The target is a bacterial peptidase S9 prolyl oligopeptidase catalytic domain-containing protein.

Target sequence: MTVETSNRVQVAAHHWRARFVANGIDVNDFDRTVQKTTEWKDWGPNWQAVGEVHEALGREAEQHGRTVSAIAGYQQAAWCYRLGKFLWFDDLRQHSDLRDRSVAVYRKTLPHLDPPAERLEIPFEDHVIPGHLRRPRDAGRPALVIVVPGLDSSKEELFAIEGEFLRRGLATLTIDGPGQSENSVHFPIRVNWESVITPLIDDLERRGLDLDLGKIALMGISMGAIYGPRAAAFEKRLRAVVGLSGPYNLGECWDAINPLTKGGYIFYTKSADEAEAKRKAYTLNLEGVLDKVNQPLLVIHGARDGLFPPAQAERVAREAPNATLVMYPDGNHVCNNIAYKYRPLMADWLKERLG

Starting binder: SEEFKGLTKEEQKITLKWLLNAIEMDKEVIAYLKRKLAKLLEEGSDSEENKEKIEKTKEDLAEAKNDYALDIEALIEFIEAVKESQ

Computed backbone of the complex, before any changes:
């Protein structure tokens, strides 16, 4: 190809289109911005410009007391800024600025979402785990689903998934854990996720929230599908787990992972080079853990997942004593191209287990 | 060691977390590679493919031990830099 940079932009965007559209990006903005982006270095600046259009619309609506339109503008801005930094490291200052702008403008929406969200800052070691707590309206003390994103995702990205649980009467707490979004400044990726989830549940119990904390589940996406079962192996207050499109062992998948995604792992594991990151990737696994996960475990995977081969999910389901495997023949990574198939199934499955 | 000088107290806390987490991850990498090597040796070295996997795993283990040693050195350098700034 005579236009390697343009080809890289088009190839990467092609693989990401389903994800970002399924998570709320306007498809016309996506297609228009990708079309005009000829070099990878322009990815961040171009998406920042789109985000600024939406932020300006949000600000104008807010100034006129048009709350519905203000929320829509700020939410779209947050998603555009997030996409601008997604696996994009050409300018680390702009990467960090886009992350922070995404968090800041999304934060403006929280009290006005339907149902509203509350930002929690849960003490964790010498810092906090930030999260968004949402409770369905008219649900006395609902059960809780903790939602854990994957590589270079964040709590701001998962609005549509939260909606699936909320519409079924389940509360959601979507978090940025170690290595994730605003918390990636403070902590690198870690494998021992009971060290994250146990103190999180302890803190929730102390808050006196209107939640049924005897009914907590965890939904982990991509790398979150490593973190969830690892936590559940040792944290028994988790009553059910969903693992969506995770590996069994990230190191085993390493050579198939595209260079942009490898760059993300290098960055978020704080590795000096690819070789070090690959060695760390082998520790991101479910070895010796799954026989301790006695809770119901739903393993969801796409047969067309280009990052994690289906055999990875099959192995998880085989080793865990109480697993159900749902393999979608037409699903891509995280089944983003068929969100309408997996999201209702997953949400119904969790509702049935949590009451 | 120059990277540790001039840090604010908040930056020092973040840096310490970084170094401790890096050391813990290094230990996990070493443990994983030791288990992998043991399994490969148990399966035998009859095939050229298995011999290559064994040698690669030994190399990766040596690299992981070096990562650990360097991170321990970095922690020592950090502690010394913090003491000199007081």

All structures and outcomes here come from a structural model, so they are plausible predictions that no experiment has checked.

Problem: What happens when the binder's first helix takes the substitutions K17R and M25T?

Solution: The pair is predicted to boost binding greatly, and the result becomes the working design. Like the lysine before it, Arg17 forms a salt bridge with the target's Asp126 and rests against Phe187. It also lies against His186 and hydrogen-bonds to its backbone, which suits arginine's broad, donor-rich tip. Thr25 keeps methionine's contact with the target's Lys280. Elsewhere, the binder's Trp18 gains a hydrogen bond to the target's Val185 backbone, and the binder's Asp71 no longer sits near the like-charged target residue Glu276. Neither substitution can claim the gain alone.

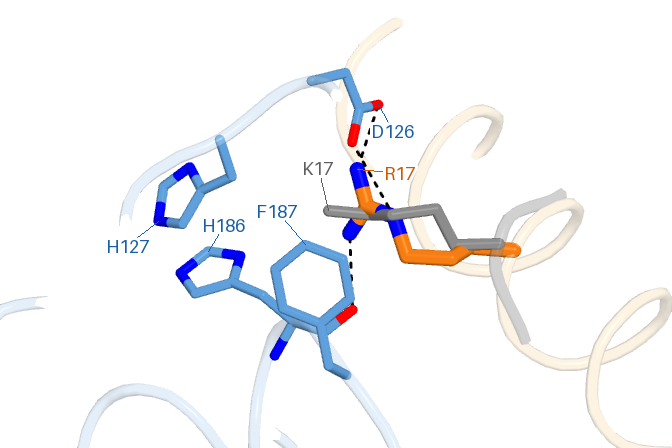
K17R beside the target's Asp126, His127, His186 and Phe187, with the old side chain in gray, the new one in orange and target residues in blue. Throughout, dashed lines are the polar contacts of just the one model drawn; the text follows the consensus of the predictions, so the two can differ.

Problem: How does R17V fare at the same position?

Solution: This variant is far less likely to bind, by the model, which cannot place it on the target with confidence. Valine is short and uncharged, so it presumably cannot replace arginine's salt bridge to Asp126 or its hydrogen bond to His186.

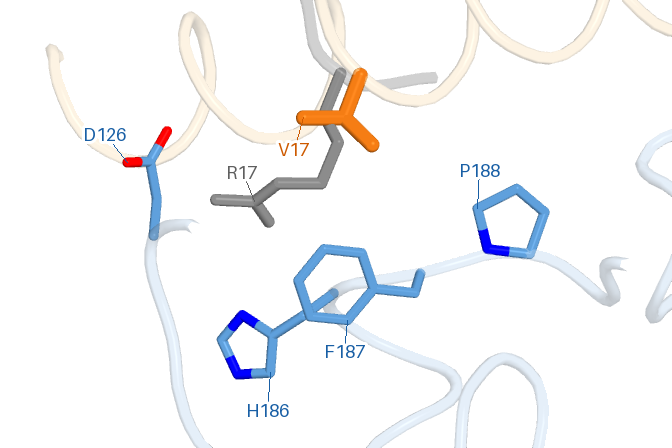
R17V with the target's Asp126, His186, Phe187 and Pro188.

Problem: What about Y32V in the first helix with E63R in the second?

Solution: The design comes out far behind in the prediction. Val32 keeps tyrosine's contact with the target's Tyr282 and adds Thr283. Arg63 still lies against the target's Arg279, as glutamate did, but now sets positive charge beside positive charge. That repulsion is a plausible cause, though the lost ring may matter too. The binder's Asp60 also settles against Arg279.

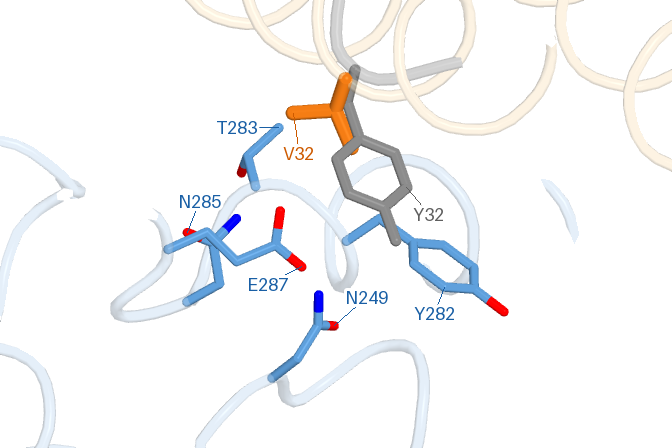
Y32V with target residues including Tyr282, Thr283 and Glu287.

Problem: How do those positions respond to Y32G and E63A?

Solution: The result is a much poorer predicted binder. Gly32 has no side chain to lay against Tyr282, and glycine tends to loosen helices. Ala63 still touches Arg279 but offers it no negative charge. Either change could contribute.

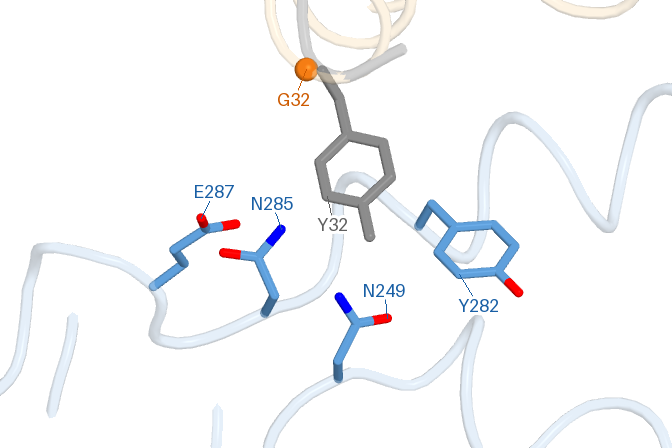
Y32G with target residues including Tyr282 and Glu287.

Problem: What do E10T and E28H do in the first helix?

Solution: Together they are predicted to diminish binding sharply. The binder's Glu10 only grazed the target's His186, and Thr10 makes no lasting contact. Glu28 brushed the target's Val191 and Thr283, while His28 rests on Thr283. These small shifts do not explain so large a drop.

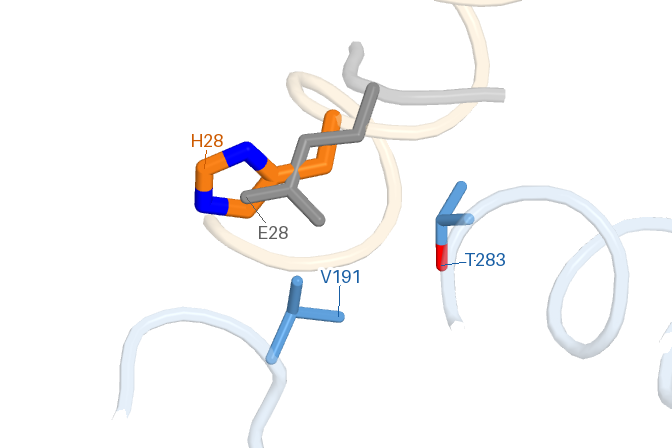
E28H with the target's Val191 and Thr283.

Problem: What follows from combining E10K with R17A?

Solution: The variant is predicted to bind far more weakly, with no reliable placement on the target. Lys10 reverses a charge at the fringe of the interface, and Ala17 lacks the groups that bonded to Asp126 and His186. Given the valine result, losing arginine is the likelier culprit.

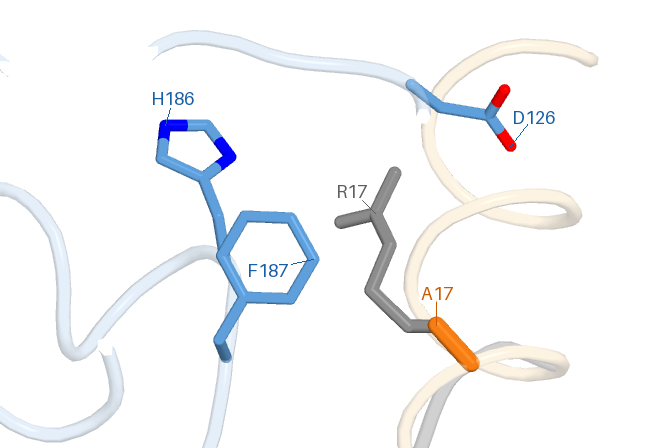
R17A with the target's Asp126, His186 and Phe187.

Problem: How does the second helix take D60S and D67N?

Solution: By the model, binding becomes much less likely, and the binder's position is uncertain. Its Asp60 only skimmed Arg279, but Asp67 formed a salt bridge with it, despite lying against the target's acidic Glu276. Neutral asparagine would remove both the repulsion and the salt bridge. The bridge may matter more, although D60S clouds that reading.

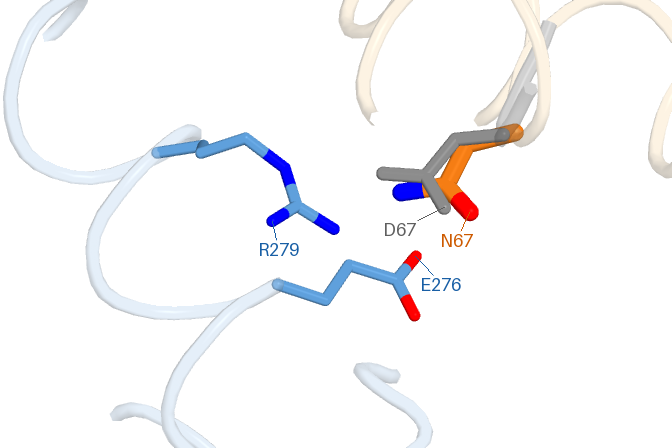
D67N with the target's Glu276 and Arg279.

Problem: Where do K13Q and Y32L leave the design?

Solution: They leave it far behind in the prediction. Gln13 gives up lysine's faint contact with Asp126. Leu32 touches both Tyr282 and Thr283, so the contacts offer no clear explanation, though leucine may be an imperfect stand-in for a flat ring.

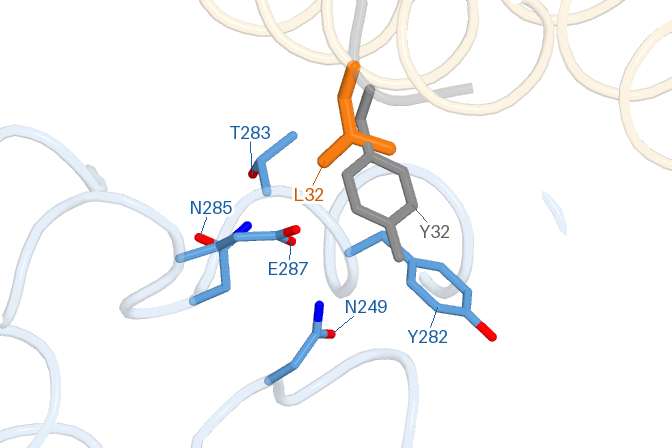
Y32L with target residues including Tyr282, Thr283 and Glu287.

Problem: What if R17M is paired with N21R, one helical turn along?

Solution: This is a far poorer predicted binder, and the model finds no convincing arrangement for it. Methionine has length but lacks arginine's charge and hydrogen-bond donors. Arg21 puts a large side chain where a small asparagine sat against the target's Pro188. An arginine here apparently does not make up for the one lost at 17.

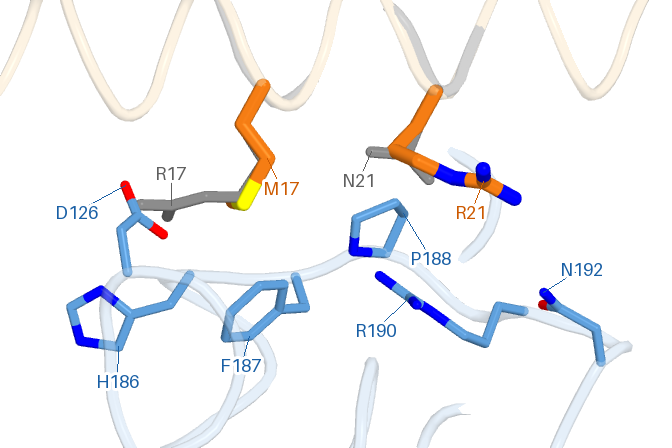
N21R and R17M laid onto the working design's pose, with target residues including Asp126, His186, Pro188 and Arg190.

Problem: What does the single substitution L33F do in the first helix?

Solution: The variant is predicted to bind much more tightly and becomes the working design. Leu33 had no consistent contact with the target, whereas Phe33 lies against Arg279 and Tyr282. The larger, flat ring probably fills space that leucine could not, and aromatic rings pair well with both arginine and tyrosine.

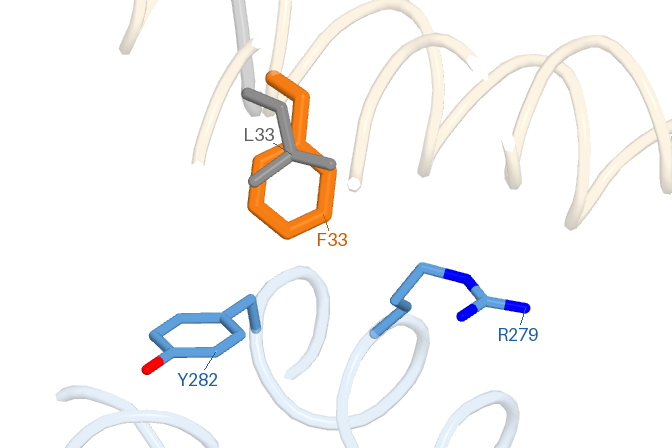
L33F with the target's Arg279 and Tyr282.

Problem: With Phe33 in place, how do Y32V and E63D fare?

Solution: Predicted binding is about unchanged, so neither is kept. Val32 again touches Tyr282 and Thr283, Asp63 forms a salt bridge with Arg279 where glutamate only lay against it, and the binder's Arg17 adds contact with the target's His127. The contrast with Y32V and E63R suggests that charge at 63 matters, but Phe33 may also make Tyr32 easier to spare.

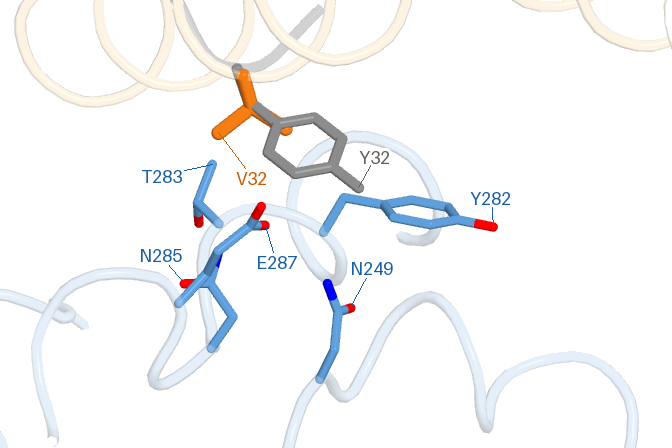
Y32V with target residues including Tyr282, Thr283 and Asn285.

Problem: What is the effect of K13A alone?

Solution: The prediction hardly moves, and the working design keeps Lys13. Alanine drops only a glancing contact with Asp126. This hints that Y32L drove the earlier loss with K13Q, though that trial used glutamine and lacked Phe33.

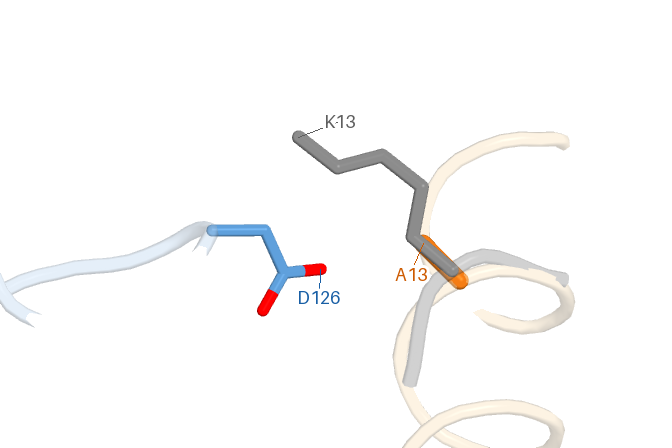
K13A with the target's Asp126.

Problem: What comes of Y32N together with D60E?

Solution: The pair is predicted to diminish binding. The longer Glu60 makes a salt bridge with Arg279, which aspartate scarcely reached. Small, polar Asn32 touches Thr283 but leaves Tyr282, a loss that may outweigh the new bridge.

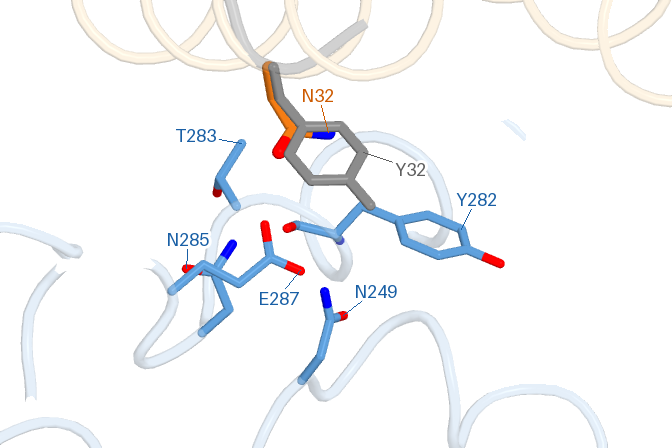
Y32N with target residues including Tyr282, Thr283 and Glu287.

Problem: How does N21V fare in the middle of the first helix?

Solution: It is predicted to bind more weakly. In the working design, Asn21 rests on Pro188 and hydrogen-bonds to the target's Arg190. Valine keeps the Pro188 contact but has no polar group for that bond, and Arg17 also loses its hydrogen bond to His186. Asparagine seems to support a small polar network.

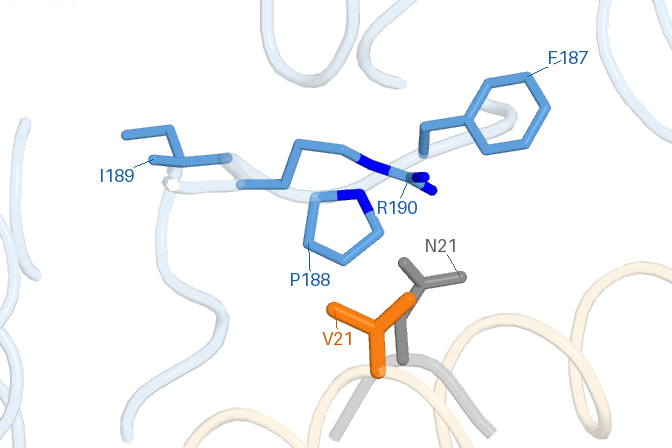
N21V with the target's Phe187, Pro188, Ile189 and Arg190.

The best design overall carries K17R, M25T and L33F, and is a far better predicted binder than the start.

Final binder: SEEFKGLTKEEQKITLRWLLNAIETDKEVIAYFKRKLAKLLEEGSDSEENKEKIEKTKEDLAEAKNDYALDIEALIEFIEAVKESQ

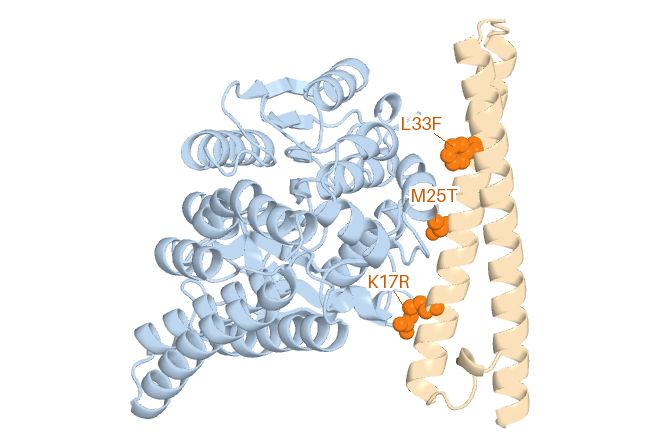
The final complex, with the target in pale blue, the binder in pale orange and the side chains that differ from the start as orange spheres.

The predictions favor a binder that holds two patches of this target. At the first, they favor arginine at binder position 17, bonding to the target's Asp126 and His186, and a small polar asparagine at 21, against Pro188 and Arg190. The binder's Trp18 adds hydrogen bonds to the target's backbone here, while Lys13 appears dispensable.

At the second patch, they favor phenylalanine at binder position 33, against the target's Arg279 and Tyr282, with Tyr32 also covering Tyr282 and Thr25 and Val29 resting on Lys280. Acidic side chains at 63 and 67 appear to suit Arg279, although that evidence comes from paired substitutions.

The changes to avoid, by the model, are an uncharged residue at 17, valine at 21 and, less certainly, glycine, leucine or asparagine at 32, a positive charge facing Arg279, or the removal of the acids around it.